# Mutations in an antibody Fv modelled against an XRE family transcriptional regulator

Target, an XRE family transcriptional regulator from Eubacteriales: MREKKAINIEIGERVKAAREQADITQEQLAERIDVSTQYVSDLERGVVGISVPTLKNLCVALGISSDRILFGQAQGGSMPALTDKCRVLSPSQSAMLADIIDSFIQAILSERQKQEP

Starting Fv, numbered sequentially along each chain: VH: EVQLQESGPSLVKPSQTLSLTCSVTGDSEDFGLSSWIRKFPGNKLEYMGYIGDKGRTYYHPSLKSRISITRDTSKNQYYLQLNSVTTEDTATYYCARRLQAYWGQGTSVTVSS VL: DIVLTQSPATLSVTPGDSVSLSCRASQSIGIFLHWYQQKSHESPRLLIKYASVRESGIPSRFSGSGSGTDFTLSINSVETEDFGMYFCQQNFGTPKTFGGGTKLEIK

Here is the predicted structure of the unmutated complex.
């Protein structure tokens, strides 16, 4: 009887959590990343590992960073989640977002100055 | 690197069964779906179905009564069987894997009396 | 079945032109739209997956955009090797379906 590897259990639990947070079934995930539903079930239960190509497709399909799956991403504030959302942006789009963030921060700082006589 | 090659007859008579083989070389432990896709005259593509790593199949509803996809993992092959063919089944048949990043070269099949 | 409608059916351009090919889905499919190129007597080649992710080895002049129902494949400065058929394909729902294709041809 073959023992489950600890890393496969950890990755599987994170895949399951990410899929459930995306509110999709194992069947839907399987179709969207081009694997069988049985494979998704086995992956989530830690019975099998994940290949790099499958991991890449899974992260794109769920809109998450591979760090969240591989390392469990520390439960920080919202900044790591924001960074993950930005991963789909092109370099020019990231520059535009940085300008938007700058403008928002300037507005916040200006509001604080009005409240600090 | 994964490579795929279709093989089988290029001519089949109406009402007969079309049988094709996809031979896969390279990494055989891929858990991706093994698919059959065909291109009709006029450049229309149809996704016919797949077989998964544990043998579970999916077939396009329009083909479900006539199609069978099977595999032999010891030979790294999977198969298409299409029963009761008509001239409307004339097409180029492809096998494909991994979100169709890997395609065979295609095999042209003509159904004619 | 989710119908994918590609337009235009044929696009005639001169090498060096930049072009956009459209794919429209009959219902929202999120980002689950993929683009293929097929040249004469060749197998289809995956260009873009998940609407905007370029497949490894695909030149940077190819880019994809869109989500939901409206998707675009853009080719910046078309090269002579780019002429051929382009298909979109969805795997959001079953059955998986292809668009009718756009033929990119020399003017």
């Amino acid at each position: 009887m073959r023992e489950k590897k600890a890393i496969n259990i950890e990755i599987g639990e994170r895949v399951k959590a990410a899929r459930e947070q995306a509110d999709i079934t194992q069947e839907q995930l399987a179709e969207r990343i081009d694997v069988s539903t049985q494979y998704v079930s086995d992956l989530e239960r830690g019975v099998v590992g994940i290949s790099v190509p499958t991991l890449k497709n899974l992260c794109v399909a769920l809109g998450i960073s591979s760090d969240r799956i591989l390392f469990g991403q520390a439960q920080g504030g919202s900044m790591p989640a924001l960074t993950d959302k930005c991963r789909v942006l092109s370099p020019s789009q990231s520059a535009m977002l940085a300008d938007i963030i700058d403008s928002f921060i300037q507005a916040i700082l200006s509001e604080r100055q009005k409240q600090e006589p | 690197e994964v490579q795929l090659q279709e093989s089988g007859p290029s001519l089949v008579k109406p009402s007969q069964t079309l049988s094709l083989t996809c031979s896969v070389t390279g990494d055989s432990e891929d858990f991706g779906l093994s698919s059959w896709i065909r291109k009709f005259p006029g450049n229309k593509l149809e996704y016919m179905g797949y077989i998964g790593d544990k043998g579970r199949t999916y077939y396009h509803p329009s083909l479900k009564s006539r199609i069978s996809i099977t595999r032999d993992t010891s030979k790294n092959q999977y198969y298409l069987q299409l029963n009761s063919v008509t001239t409307e089944d004339t097409a180029t048949y492809y096998c494909a894997r991994r979100l169709q990043a890997y395609w065979g070269q295609g095999t042209s099949v003509t159904v004619s009396s | 079945d989710i119908v994918l409608t590609q337009s235009p059916a044929t696009l005639s351009v001169t090498p060096g032109d930049s072009v956009s090919l459209s794919c429209r889905a009959s219902q929202s499919i999120g980002i689950f739209l993929h683009w293929y190129q097929q040249k004469s007597h060749e197998s289809p080649r995956l260009l873009i997956k998940y609407a905007s992710v370029r497949e490894s080895g695909i030149p940077s002049r190819f880019s994809g955009s869109g989500s939901g129902t409206d998707f675009t494949l853009s080719i910046n400065s078309v090269e002579t090797e780019d002429f051929g058929m382009y298909f979109c394909q969805q795997n959001f729902g079953t059955p998986k379906t292809f668009g009718g294709g756009t033929k990119l041809e020399i003017k």

All structures and all effects of sequence changes were inferred computationally, and none was measured.

## The loops facing target E31–S36

In the heavy-chain Q100Y mutant, the predicted interaction with the target was preserved. Glutamine and tyrosine alike only grazed target D34 from this CDR-H3 position. Light-chain K96 gained a salt bridge to target E31, without net benefit, and the starting design remained the incumbent.

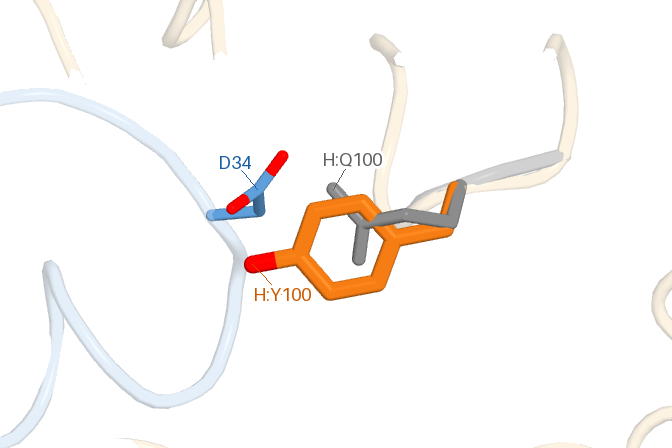
Heavy-chain Q100Y beside target D34, with the old side chain in gray, the new one in orange and target residues in blue. The close-ups each come from a single predicted structure, whose polar contacts are dashed; the discussion ignores those that don't recur across predictions.

With light-chain Y50R in place, predicted binding fell sharply. In CDR-L2, Y50 had hydrogen-bonded to the backbone of target R32 and rested against N57 and V60. The mutant could not be placed reliably, so its contacts were unknown, but a flexible, charged arginine was probably a poor substitute for a ring covering a partly nonpolar surface. Y50 was retained.

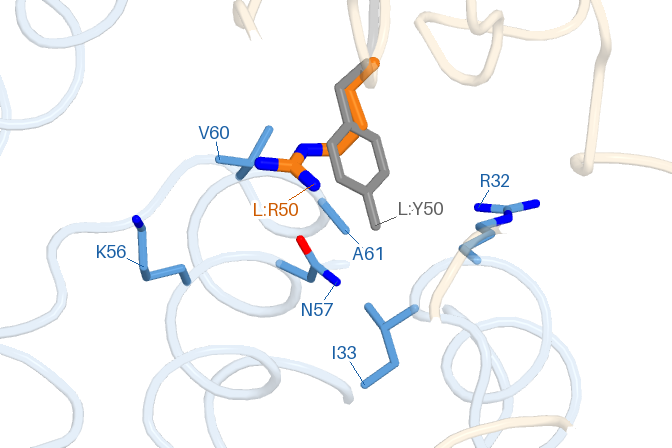
Light-chain Y50R, overlaid on the earlier pose, near target R32, N57 and V60.

The heavy-chain L33Y mutant was predicted to bind less tightly than the incumbent. L33, in CDR-H1, had formed a main-chain hydrogen bond with the backbone of target D34 and lain against the D34–S36 loop. No dependable pose emerged for tyrosine, whose bulk may have obstructed this close approach, and the mutation was dropped.

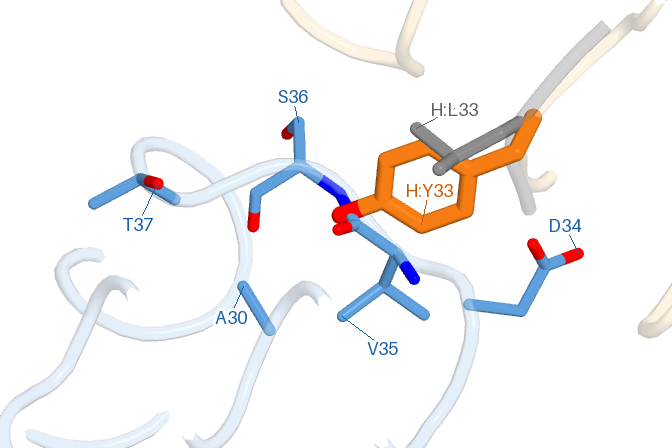
Heavy-chain L33Y, overlaid on the earlier pose, near target D34, V35 and S36.

Modelled binding after heavy-chain G32V moved upward, and this mutant became the incumbent. Valine, like glycine, only brushed target D34 and V35, so direct contact did not explain the gain. A β-branched residue may have stiffened CDR-H1; elsewhere, heavy-chain Y50 came to rest against target E31.

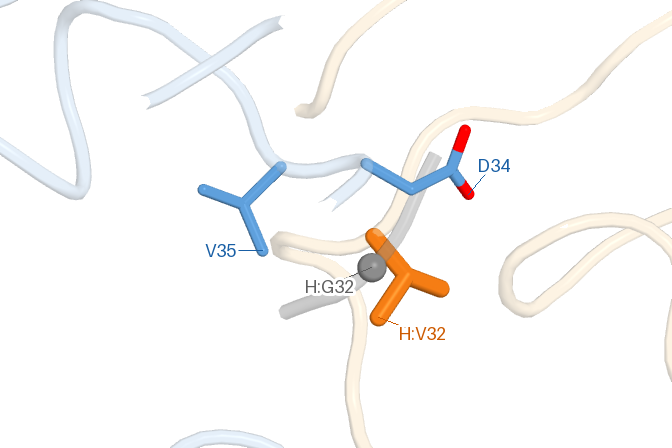
Heavy-chain G32V beside target D34 and V35.

Under light-chain K96R, the predicted affinity rose. The CDR-L3 lysine had formed a salt bridge with target D34. Arginine kept it, bridged to E31 as well and hydrogen-bonded to the E31 backbone. Its broad guanidinium group, able to donate hydrogen bonds in several directions, appeared well suited to this acidic pair. The mutation was carried forward.

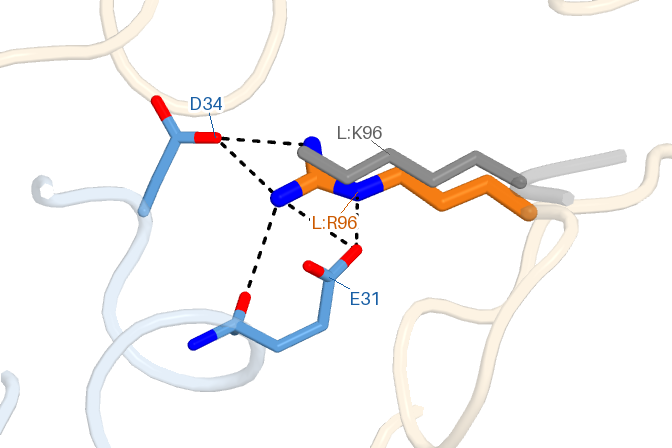
Light-chain K96R with target E31 and D34.

The model suggested that heavy-chain Y50F severely hindered recognition of the target. In the incumbent, this CDR-H2 tyrosine both lay against target E31 and hydrogen-bonded to it. Phenylalanine, lacking only the hydroxyl, held no stable contact, and new packing of light-chain R96 on E31 did not compensate. The hydroxyl therefore seemed to anchor the ring, and tyrosine was kept.

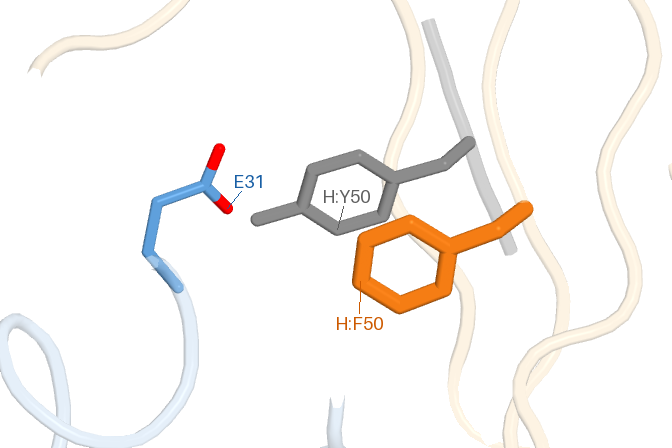
Heavy-chain Y50F beside target E31.

In the light-chain N91A mutant, the predicted interaction was greatly weakened. N91, in CDR-L3, had hydrogen-bonded to the backbone of target E31 and R32, whereas alanine scarcely reached either. A methyl group could not replace the amide, and probably left these backbone groups without a partner. The incumbent was unchanged.

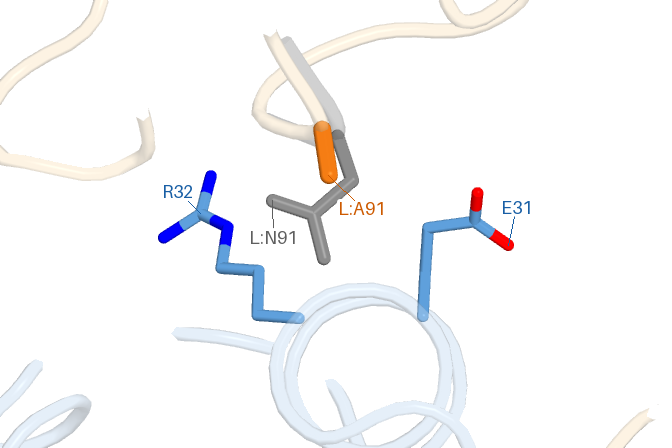
Light-chain N91A beside target E31 and R32.

## CDR-H2 and the surrounding contacts

With heavy-chain D53N+K54D in place, predicted binding rose, and the double mutant became the incumbent. In CDR-H2, N53 hydrogen-bonded to target S36 as aspartate had, and D54 lay against Q38 as lysine had. These conserved contacts left the gain unexplained. The loop's altered charge may have contributed, but neither mutation was tested alone.

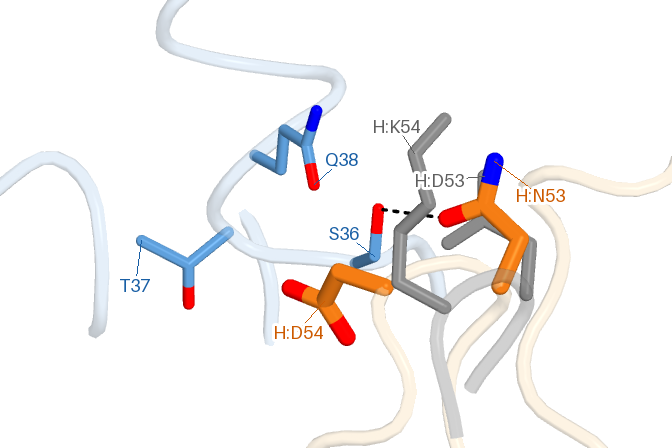
Heavy-chain D53N+K54D with target S36, T37 and Q38.

The heavy-chain L33I mutant was expected to bind about as tightly as the incumbent and was not adopted. Isoleucine reproduced leucine's backbone hydrogen bond to target D34 and its packing on D34 and V35. Together with L33Y, this suggested that moderate size and aliphatic character mattered more here than branching.

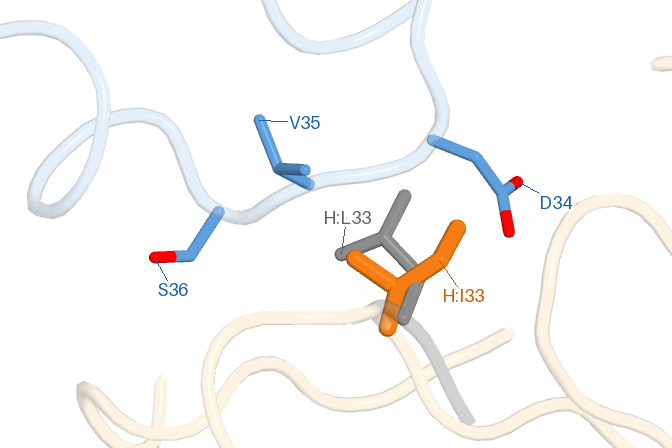
Heavy-chain L33I beside target D34, V35 and S36.

Modelled binding after light-chain F92R moved neither up nor down appreciably. Both CDR-L3 residues lay against target R32 and hydrogen-bonded to it through their own backbone. Arginine placed a positive charge near that of R32 at no evident net cost, suggesting that the aromatic ring was dispensable. F92 stayed.

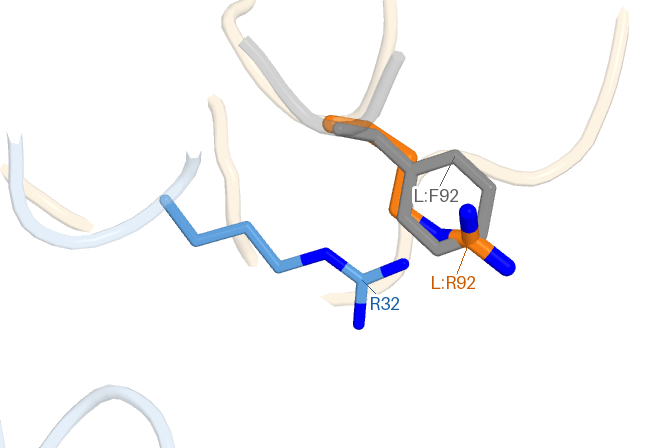
Light-chain F92R beside target R32.

Under light-chain Y50R+R96H, the predicted affinity dropped steeply, and no reliable pose was obtained. The mutant lacked both the tyrosine that had contacted target R32, N57 and V60 and the arginine that had paired with E31 and D34. Histidine, shorter and mostly neutral, was unlikely to sustain those salt bridges. However, Y50R alone had already been very damaging, so the cost of R96H could not be separated. Both were discarded.

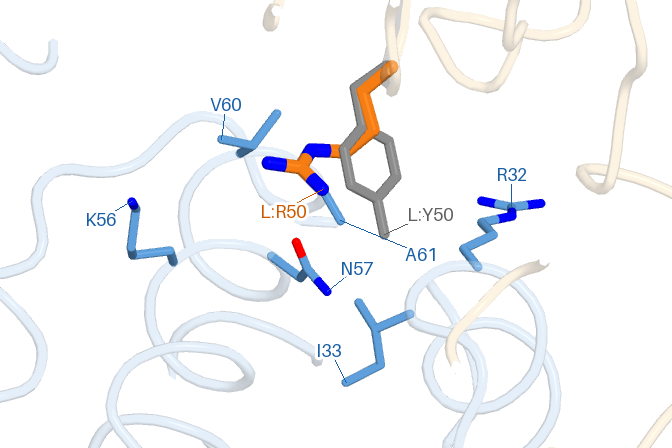
Light-chain Y50R from the double mutant, overlaid on the earlier pose, near target R32, N57 and V60.

## CDR-H1, CDR-H3 and the light-chain surface

The model suggested that heavy-chain F31H enhanced recognition of the target. In CDR-H1, phenylalanine had packed against target V35 and Y39 and made a backbone-to-backbone hydrogen bond with S36. Histidine preserved all of this and added a hydrogen bond to T54, probably because imidazole combines a flat ring with polar nitrogens. This mutant became the incumbent.

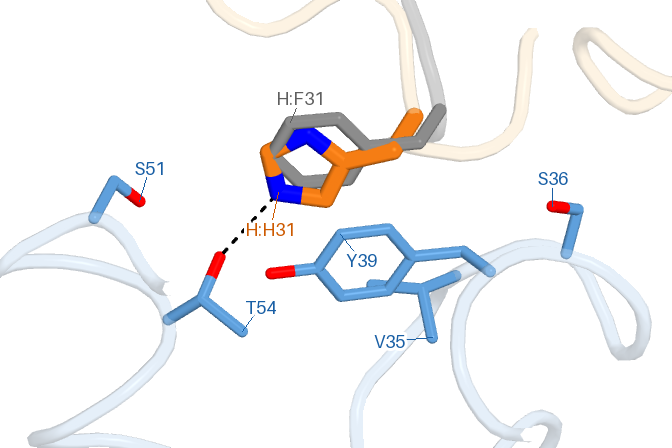
Heavy-chain F31H among target V35, S36, Y39 and T54.

In the heavy-chain V32I mutant, the predicted interaction was essentially preserved. Isoleucine skimmed target T54 in addition to D34 and V35, and heavy-chain L33 regained its packing on S36. The equivalence of these β-branched residues was consistent with a role in shaping the loop. Valine was kept.

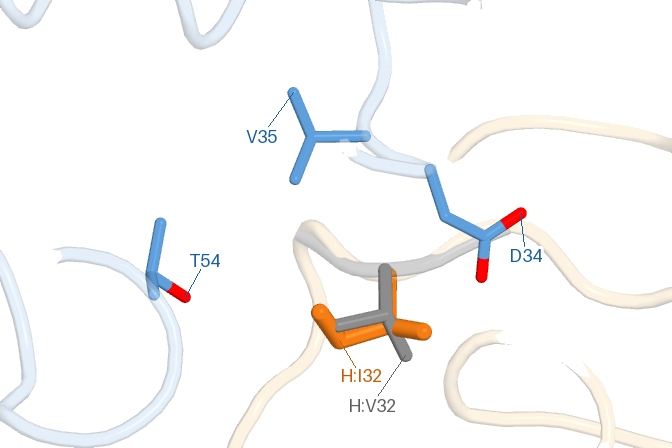
Heavy-chain V32I near target D34, V35 and T54.

With light-chain F92V+G93A in place, predicted binding stayed level. In CDR-L3, V92 lost the packing and backbone hydrogen bond that F92 had made with target R32, and A93 lost glycine's faint contact with E31. Light-chain T94 also left E31, while heavy-chain L33 gained contact with S36. This edge of the loop apparently contributed little, though compensation could not be excluded. Neither mutation was retained.

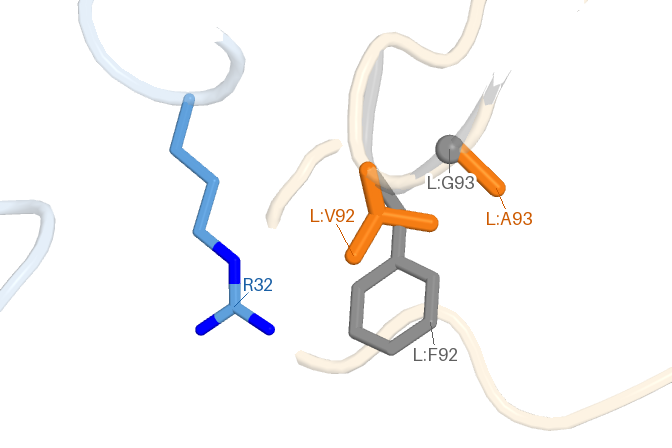
Light-chain F92V+G93A beside target R32.

The heavy-chain L99R mutant was predicted to bind less tightly than the incumbent and was set aside. Arginine kept this CDR-H3 residue's backbone hydrogen bond and packing with target D34, and added hydrogen bonds to N57 and the I33 backbone. The contacts thus did not account for the loss. Desolvating a charge near light-chain K49, which also contacted N57 in the incumbent, may have cost more than the new bonds returned.

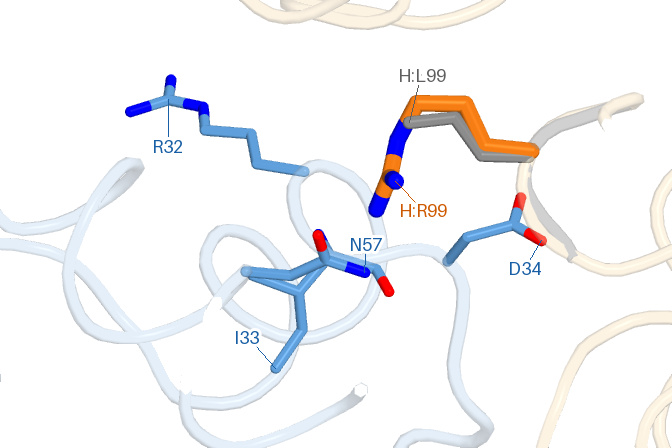
Heavy-chain L99R among target I33, D34 and N57.

Modelled binding after light-chain I31T+K49R was about unchanged. Threonine in CDR-L1 gave up isoleucine's packing on target V60, while arginine at framework position 49 kept lysine's hydrogen bond to N57. Light-chain N91 gained packing on R32. Small effects may have cancelled, and the incumbent stood.

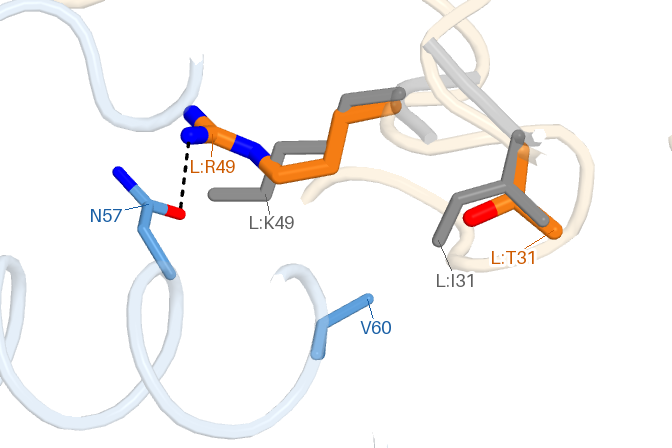
Light-chain I31T+K49R with target N57 and V60.

## The interface as a whole

The best design carried heavy-chain F31H+G32V+D53N+K54D and light-chain K96R. It was predicted to bind far better than the starting Fv, with a confidently modelled interface.

Its sequence was: VH: EVQLQESGPSLVKPSQTLSLTCSVTGDSEDHVLSSWIRKFPGNKLEYMGYIGNDGRTYYHPSLKSRISITRDTSKNQYYLQLNSVTTEDTATYYCARRLQAYWGQGTSVTVSS VL: DIVLTQSPATLSVTPGDSVSLSCRASQSIGIFLHWYQQKSHESPRLLIKYASVRESGIPSRFSGSGSGTDFTLSINSVETEDFGMYFCQQNFGTPRTFGGGTKLEIK

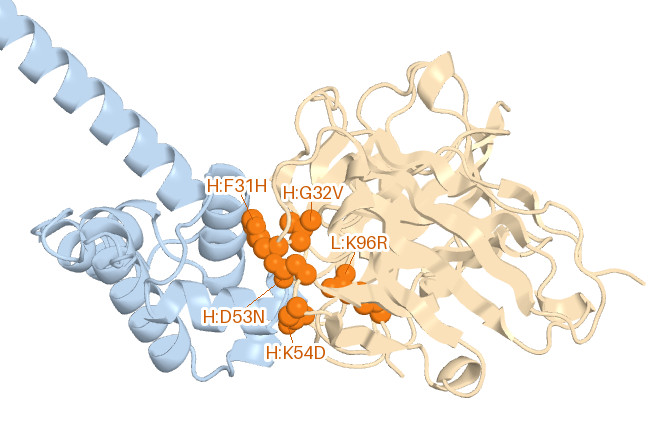
The final complex, with the target in pale blue, the Fv in pale orange and side chains differing from the start as orange spheres.

The predictions favored precise polar recognition of target E31–D34. This called for arginine at light-chain 96 to span E31 and D34, a tyrosine hydroxyl at heavy-chain 50 for E31, and asparagine at light-chain 91 for the E31–R32 backbone. Tyrosine at light-chain 50 linked that backbone to target N57 and V60.

Along target D34–Y39, the predictions favored a polar ring at heavy-chain 31 that also reached T54, a β-branched residue at 32, leucine or isoleucine at 33, and leucine over arginine at 99. Heavy-chain N53 and D54 were favored as a pair opposite target S36 and Q38. Heavy-chain 100 and light-chain 31, 49, 92 and 93 tolerated the mutations tried, some only tested in combination.

The predictions disfavored removing the polar groups of heavy-chain Y50 or light-chain N91, placing a bulky aromatic at heavy-chain 33, and introducing arginine at light-chain 50 or at heavy-chain 99, even though the latter added hydrogen bonds.